Edits to a nanobody against an SCP2 domain-containing protein from Candidatus Helarchaeota archaeon

Target: MKTEIEIIGEMLFATYYSKEKEERDKLTEDWNRTFLITIKEQGTLIVSIIDGEISIKVIEEGEEKPEVDFEMEADVETLTKFTVYSSYGIKDWFKRFGNILRRKVKFKPFRKIRDVIRMARIMGV

Starting nanobody (numbered sequentially, not by an antibody scheme): QVQLVESGGGLVQAGGSLRLSCAVSGRLSSRSATGWFRQAPGKEREFVAGILGRNSFTYVADSAKGRFTISRDNAKNSVYLQMDSLKPEDTALYYCAAAPLAGVPFFVFPRLYDYWGQGTQVTVSS

A model of the two together, with the target as the first chain:
């Protein structure tokens, strides 16, 4: 029986490749990243985007974390907002959701906020 | 408030088909999701299929992929789960649920769903 976080990983993979190639290429142009997404009470995914190709793995509890470009931890409700509203421009996003970022999201390093917005667009539909 | 009423469950032989209906009363925005979850005795509730309000994007869990189809009829304000090629393992209480704010990939999580129906039993015999 697959866990909910395993299903999330598979859905991210499937929805990324359901996008048109031109859209995938635009979203990932010159953007190679490996990052962690920790979903509170659920688990952690490692996501790599290398040359427009995505790979996703569930990290088991106690497993050594690899070096990553950024990591983010939030509850399911907060992560949902990131993906549902991913079409907003960065200034509009901060205007509407900046307080949520400060209170509900562990994100490091903070200088990578534009990467978070790009991630949300890559993950959303 | 949103209320959900499921119908269409019952007893069916393996290989058979059922169509579950979920009548939705009240208002859900385009940023919502409606989903079907199921729970067998002694097991945790699991996601079966979901449909987004905005663009009718659907996702069906692997255990049901190719056998179940989710759809929506906006005129009747209803969501349907067509279940084909049923197996004894599909025996469960099936719930319709609605999340006022949900999307890919997180709409598989039950805790996003604020509104739940009371469930309709599906029993698949050998």
């Amino acid at each position: 029986m697959k866990t909910e976080i395993e299903i999330i990983g598979e859905m991210l993979f499937a929805t990324y490749y359901s996008k048109e190639k031109e859209e995938r290429d635009k979203l990932t142009e010159d953007w190679n990243r490996t990052f962690l997404i920790t979903i509170k009470e659920q688990g952690t995914l490692i996501v790599s985007i290398i040359d427009g190709e995505i790979s996703i793995k569930v990290i088991e509890e106690g497993e050594e974390k690899p070096e990553v470009d950024f990591e983010m931890e939030a509850d399911v409700e907060t992560l949902t907002k990131f993906t549902v509203y991913s079409s907003y421009g960065i200034k509009d996003w901060f205007k509407r959701f900046g307080n949520i970022l400060r209170r509900k999201v562990k994100f490091k390093p903070f200088r990578k906020i534009r990467d978070v917005i790009r991630m949300a667009r890559i993950m959303g539909v | 408030q949103v209320q959900l009423v499921e119908s269409g469950g019952g007893l069916v032989q393996a290989g058979g088909s059922l169509r579950l209906s979920c009548a939705v009363s009240g208002r859900l925005s385009s940023r919502s999701a409606t989903g079907w979850f199921r729970q067998a005795p002694g097991k945790e509730r699991e996601f079966v299929a979901g449909i987004l309000g905005r663009n009718s994007f659907t996702y069906v869990a692997d255990s049901a992929k190719g056998r179940f189809t989710i759809s929506r009829d906006n005129a009747k304000n209803s969501v349907y789960l067509q279940m084909d090629s049923l197996k004894p393992e599909d025996t469960a209480l099936y719930y319709c649920a609605a999340a006022p704010l949900a999307g890919v990939p997180f709409f598989v999580f039950p805790r996003l769903y604020d509104y739940w129906g009371q469930g309709t039993q599906v029993t698949v015999s050998s």

All structures and binding effects below are computed estimates and would need to be confirmed by experiment.

Step 1. R31F+L101N replaces CDR1 residue R31, which rests on target V84 and Y85, and CDR3 residue L101, which contacts both plus K81. Prediction places the pair level with the running best, here the starting design, which stays. F31 finds no stable contact and N101 only grazes the target, suggesting that this patch contributes little.

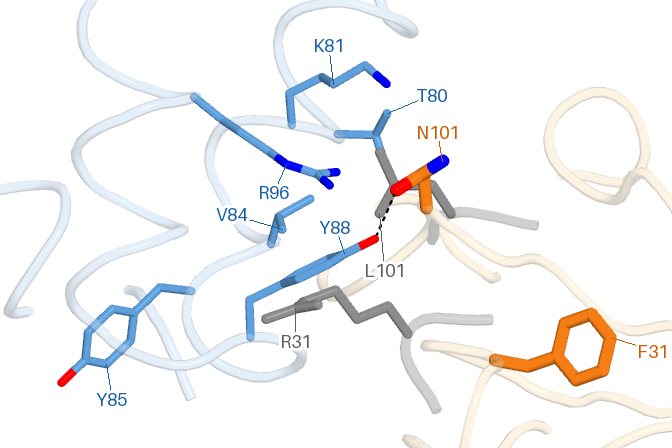
R31F+L101N near target K81, V84 and Y85, with old side chains gray, new ones orange and target residues blue. Only one of the repeated predictions is pictured each time, with dashes for its possible hydrogen bonds; only those that persist from model to model count as bonds in the text.

Step 2. G103Q adds a side chain to a CDR3 glycine that brushes target T80 and V84. The variant is predicted to bind about as well as the running best and is not kept. Q103 meets target T83, V84 and G124 and hydrogen-bonds to the V125 backbone, but binder R31 and L101 lose target Y85, perhaps cancelling the gain.

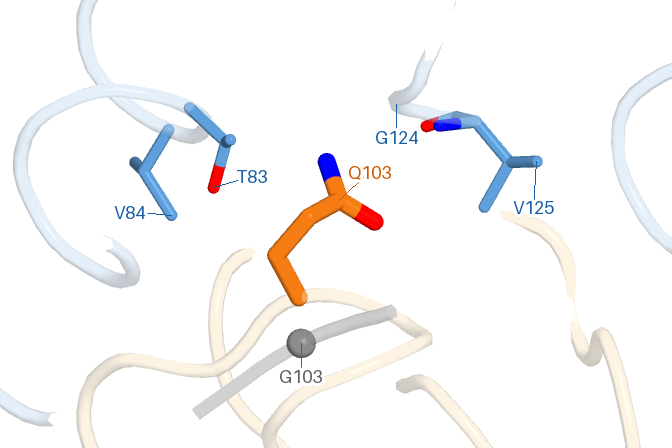
G103Q with target T83, V84, G124 and V125.

Step 3. F57T+L101F changes CDR2 residue F57, which lies against target V125, and L101, on target K81, V84 and Y85. The pair is predicted to disfavor binding and is dropped. No reliable bound structure emerges, so the cause could be either the lost ring at 57 or the added one at 101.

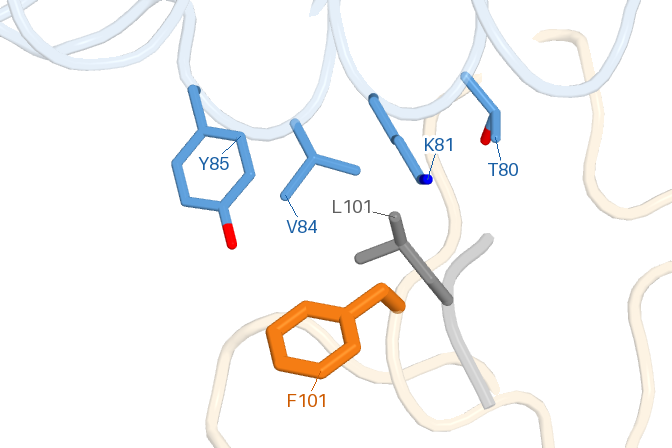
L101F with target T80, K81, V84 and Y85.

Step 4. R31I+V104A alters R31, on target V84 and Y85, and CDR3 residue V104, on target M11, T15 and V125. Prediction places the pair above the running best, and both edits carry forward. I31 has no persistent contact, A104 retains only M11, and binder F57 gains target S18. A smaller residue at 104 may let the loops settle better, though neither edit is tested alone.

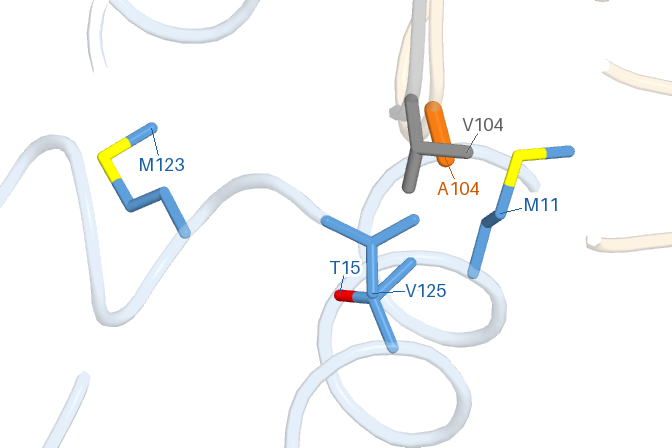
V104A with target M11, T15, M123 and V125.

Step 5. L112I moves the branch point of a CDR3 side chain resting on target V76. The variant's predicted binding matches that of the running best, which stays. I112 only skims the target, and other contacts are both gained and lost, so close packing here seems dispensable.

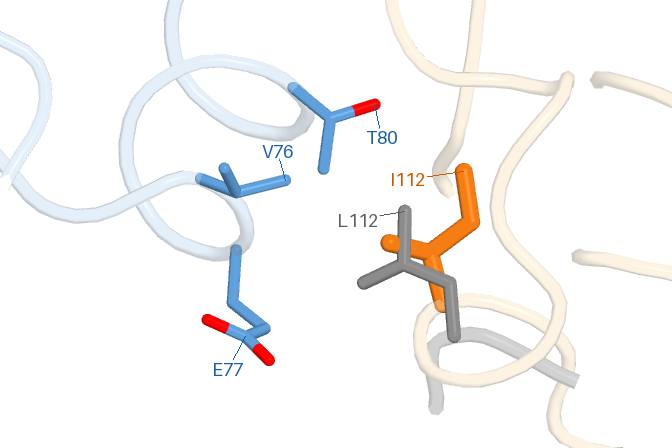
L112I with target V76, E77 and T80.

Step 6. L52I+R111E changes CDR2 residue L52, which grazes target V125, and CDR3 residue R111, which touches target V76 and forms a salt bridge with E77. Together they disfavor binding in the model and are discarded. I52 now packs against V125, but E111 holds no contact. Charge reversal beside an acidic target residue is the likelier cause, though it is not isolated.

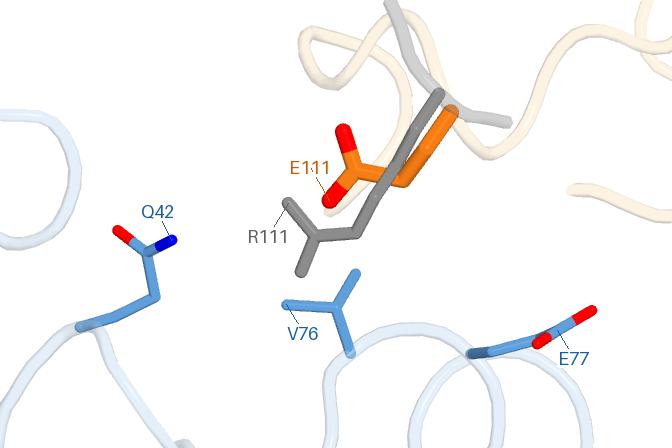
R111E with target Q42, V76 and E77.

Step 7. R54Y+N55F puts aromatic rings in CDR2, where R54 hydrogen-bonds to the backbone of target V125 and N55 lightly touches that residue. Prediction places the pair below the running best, so it is dropped. F55 lies against V125, while Y54 makes no lasting contact. The added packing may not repay the loss of two polar side chains.

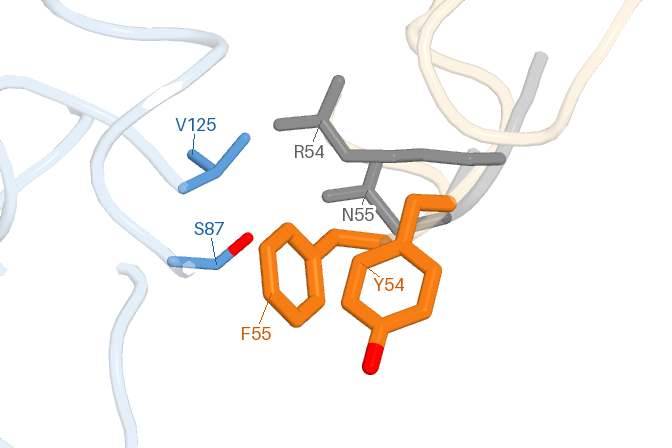
R54Y+N55F with target S87 and V125.

Step 8. G103M+F109H changes G103, loosely beside target T80 and V84, and CDR3 residue F109, which spans target E4, I8, Q42 and V76. The variant is predicted to be a much weaker binder than the running best and is discarded. It has no dependable bound model. Since position 103 tolerates glutamine, suspicion falls on the polar histidine facing hydrophobic I8 and V76, although methionine may contribute.

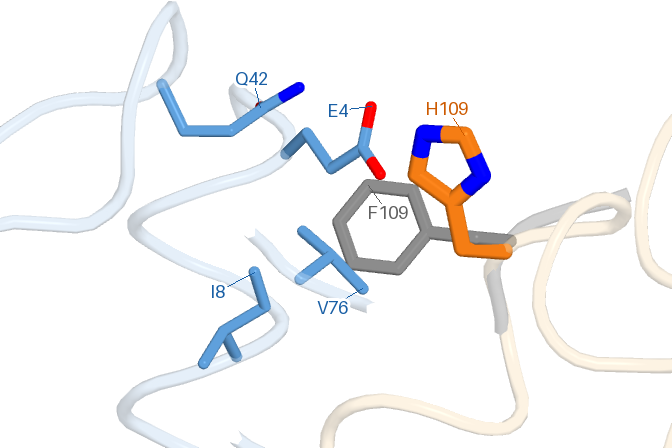
F109H with target E4, I8, Q42 and V76.

Step 9. L101Q+A104K replaces L101, on target K81, V84 and Y85, and A104, on target M11. The pair is predicted to disfavor binding strongly and is not kept. The complex cannot be modelled with confidence. Polar asparagine at 101 is tolerated in step 1, so a long, charged lysine crowding M11 is the more plausible cause.

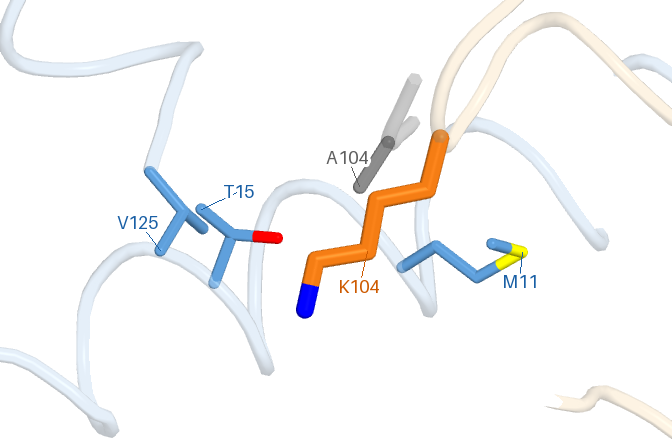
A104K with target M11, T15 and V125.

Step 10. F107V shrinks a CDR3 residue that lies on target M11. Prediction places it below the running best, and phenylalanine stays. V107 still reaches M11, but binder P105 loses that contact, and binder R54 and L101 lose contacts too. The ring may both cover the methionine and support the loop's shape.

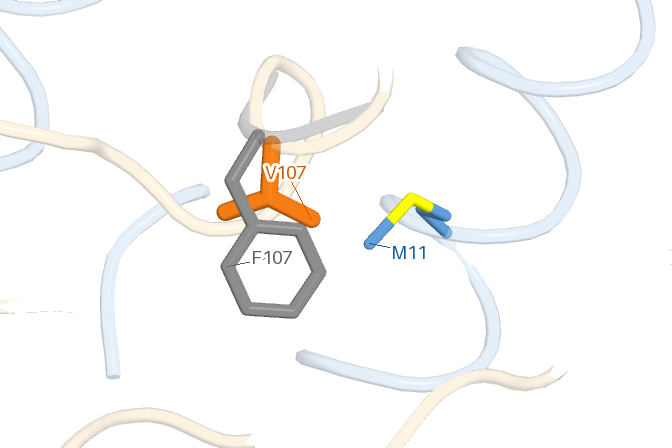
F107V with target M11.

Step 11. L101F+V108I enlarges two CDR3 residues, L101 on target K81, V84 and Y85, and V108 on target I7 and M11. The variant is predicted to be a stronger binder and becomes the running best. F101 keeps K81 and V84, I108 keeps both partners, and binder F57 and Y59 gain target A14 and I7, respectively. Isoleucine's extra carbon may fill space along the target helix, but this step cannot separate the edits.

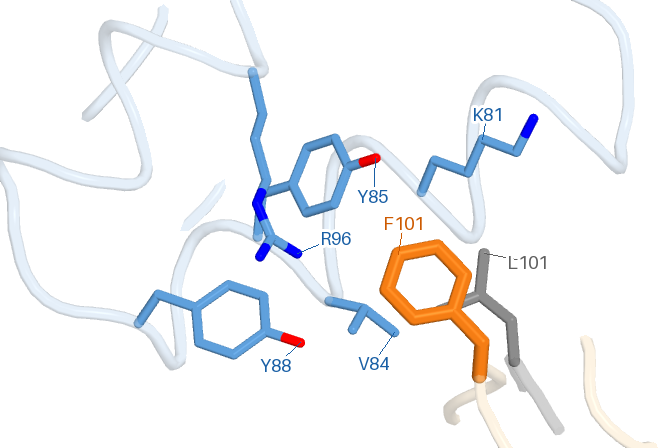
L101F with target K81, V84 and Y85.

Step 12. G103K replaces the glycine, whose backbone now hydrogen-bonds to target T80. The edit is predicted to disfavor binding and is dropped. K103 rests on target V84, but the T80 bond is gone, as is binder R54's bond to target V125. Because glutamine is tolerated in an earlier design, positive charge may matter more than size alone.

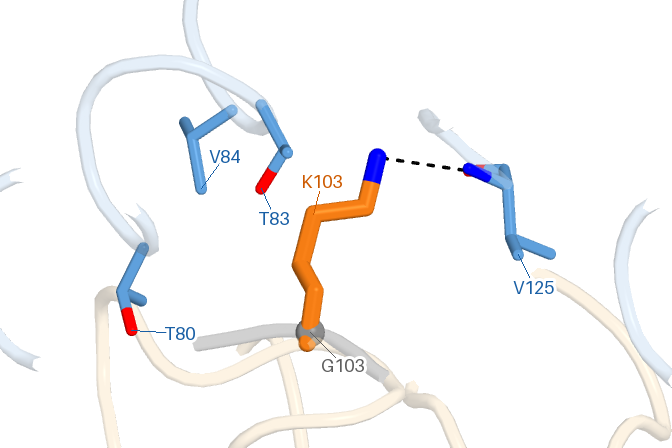
G103K with target T80, T83, V84 and V125.

Step 13. F57N+R111N replaces F57, now on target A14 and T15, and R111, the salt-bridge partner of target E77. Prediction places the pair far below the running best, which stays. N57 only brushes target S18, and N111 has no stable partner. Losing nonpolar packing and a charge pair together probably explains the fall, consistent with steps 3 and 6.

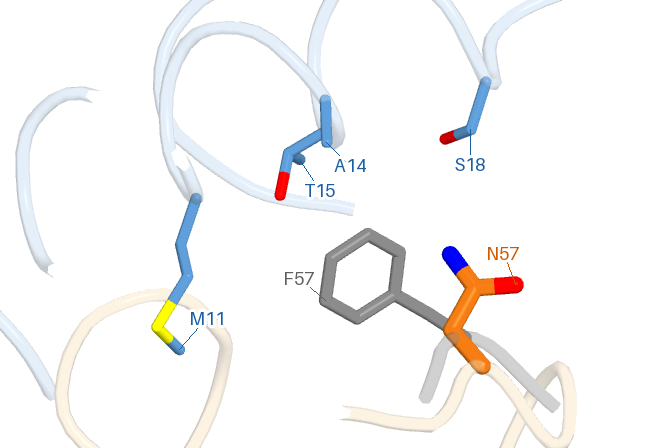
F57N with target M11, A14, T15 and S18.

Step 14. L52K+F101W changes L52, now against target V125, and F101, on target K81 and V84. The variant shows about the same predicted binding as the running best and is not adopted. K52 still contacts V125, presumably through its aliphatic stem. W101 meets target V84 and Y85 and makes a backbone hydrogen bond to T80. Both positions seem permissive, unless opposing effects cancel.

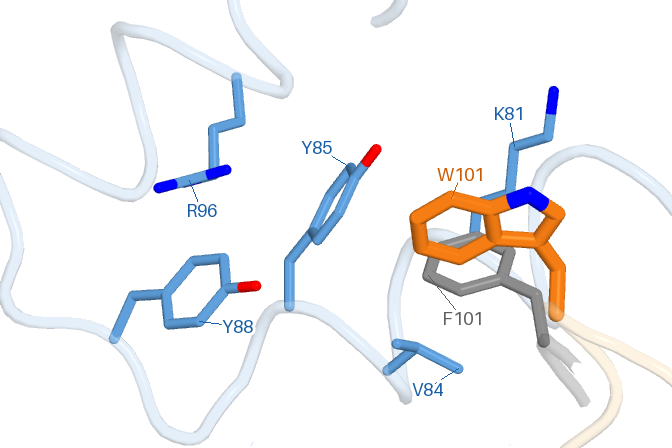
F101W with target K81, V84 and Y85.

Step 15. P105V replaces a CDR3 proline seated on target I8, M11 and L12. The edit disfavors binding in the model, so proline is retained. V105 keeps I8 and L12 but loses M11. Proline's ring probably both fits this hydrophobic surface and restrains the loop's backbone.

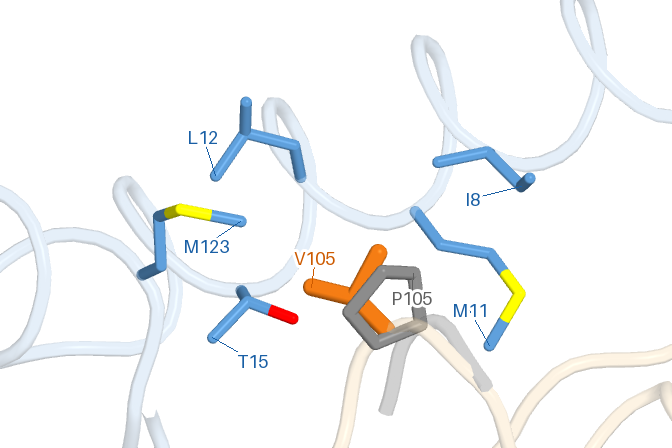
P105V with target I8, M11 and L12.

Step 16. F101L restores the original leucine in place of the phenylalanine on target K81 and V84. Prediction places it above the running best, and it is kept. L101 contacts only target Y85, and binder R54 loses its bond to target V125, so the contacts do not explain the gain. The new running best differs from that of step 4 only by V108I, which points to that edit as the source of the improvement in step 11.

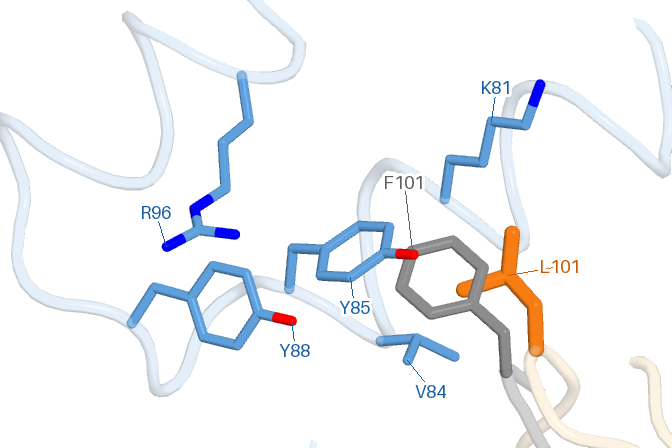
F101L with target K81, V84 and Y85.

Step 17. F106V+F107H changes two CDR3 rings, F106 on target I8, V76, L79 and T80, and F107 on target M11. The variant is predicted to be a weaker binder than the running best and is dropped. V106 keeps only I8, and H107 just grazes M11 and T80. New backbone hydrogen bonds from binder G103 and A104 to target T80 and T83 apparently cannot replace the lost hydrophobic packing.

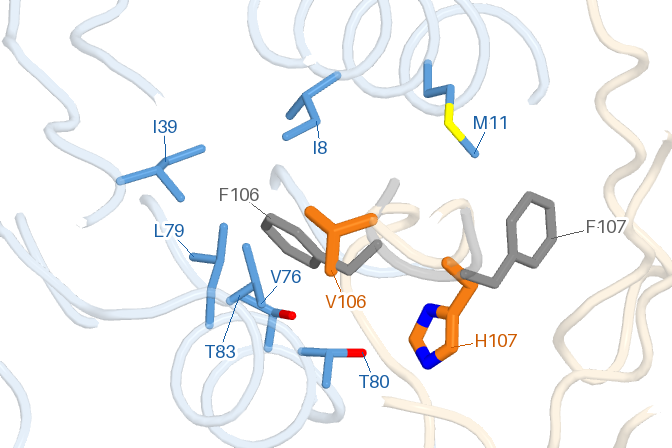
F106V+F107H with target I8, M11, V76, L79 and T80.

The best design overall comes from step 16. It carries R31I+V104A+V108I, has a confidently modelled interface, and is predicted to bind far better than the starting nanobody.

Final nanobody: QVQLVESGGGLVQAGGSLRLSCAVSGRLSSISATGWFRQAPGKEREFVAGILGRNSFTYVADSAKGRFTISRDNAKNSVYLQMDSLKPEDTALYYCAAAPLAGAPFFIFPRLYDYWGQGTQVTVSS

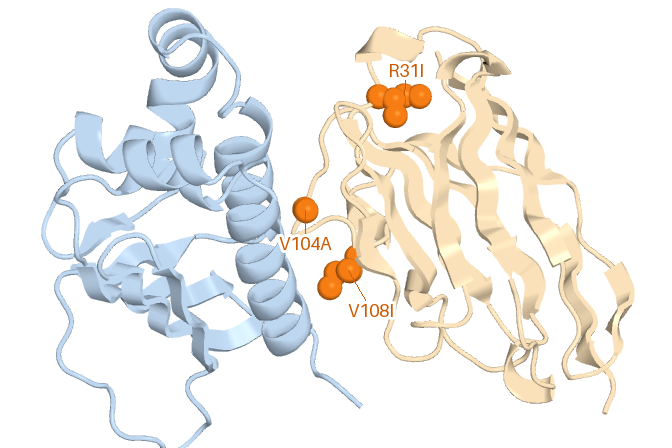
The final complex, with the target pale blue, the binder pale orange and side chains that differ from the start as orange spheres.

The predictions favor a hydrophobic CDR3 laid across the target's helices at I7, I8, M11, L12, V76 and L79. On the binder, this means proline at 105, phenylalanine at 106, 107 and 109, and isoleucine rather than valine at 108. Around this core, they favor binder F57 on target M11, A14 and T15, and binder R111 paired with target E77. The evidence for 57, 106, 109 and 111 comes only from paired edits, as does that for a small residue at 104. Binder Y59 hydrogen-bonds to target E10 and binder D62 forms a salt bridge with target K2, but neither is tested.

Binder positions 31, 52 and 112 appear more tolerant, as does 101, although leucine there is preferred to phenylalanine. The predictions argue against smaller or polar replacements for the interface phenylalanines, loss of the positive charge at 111, lysine at 103 or 104, and aromatic rings at 54 and 55 together. Extra contacts at the edge of the interface do not by themselves improve predicted binding.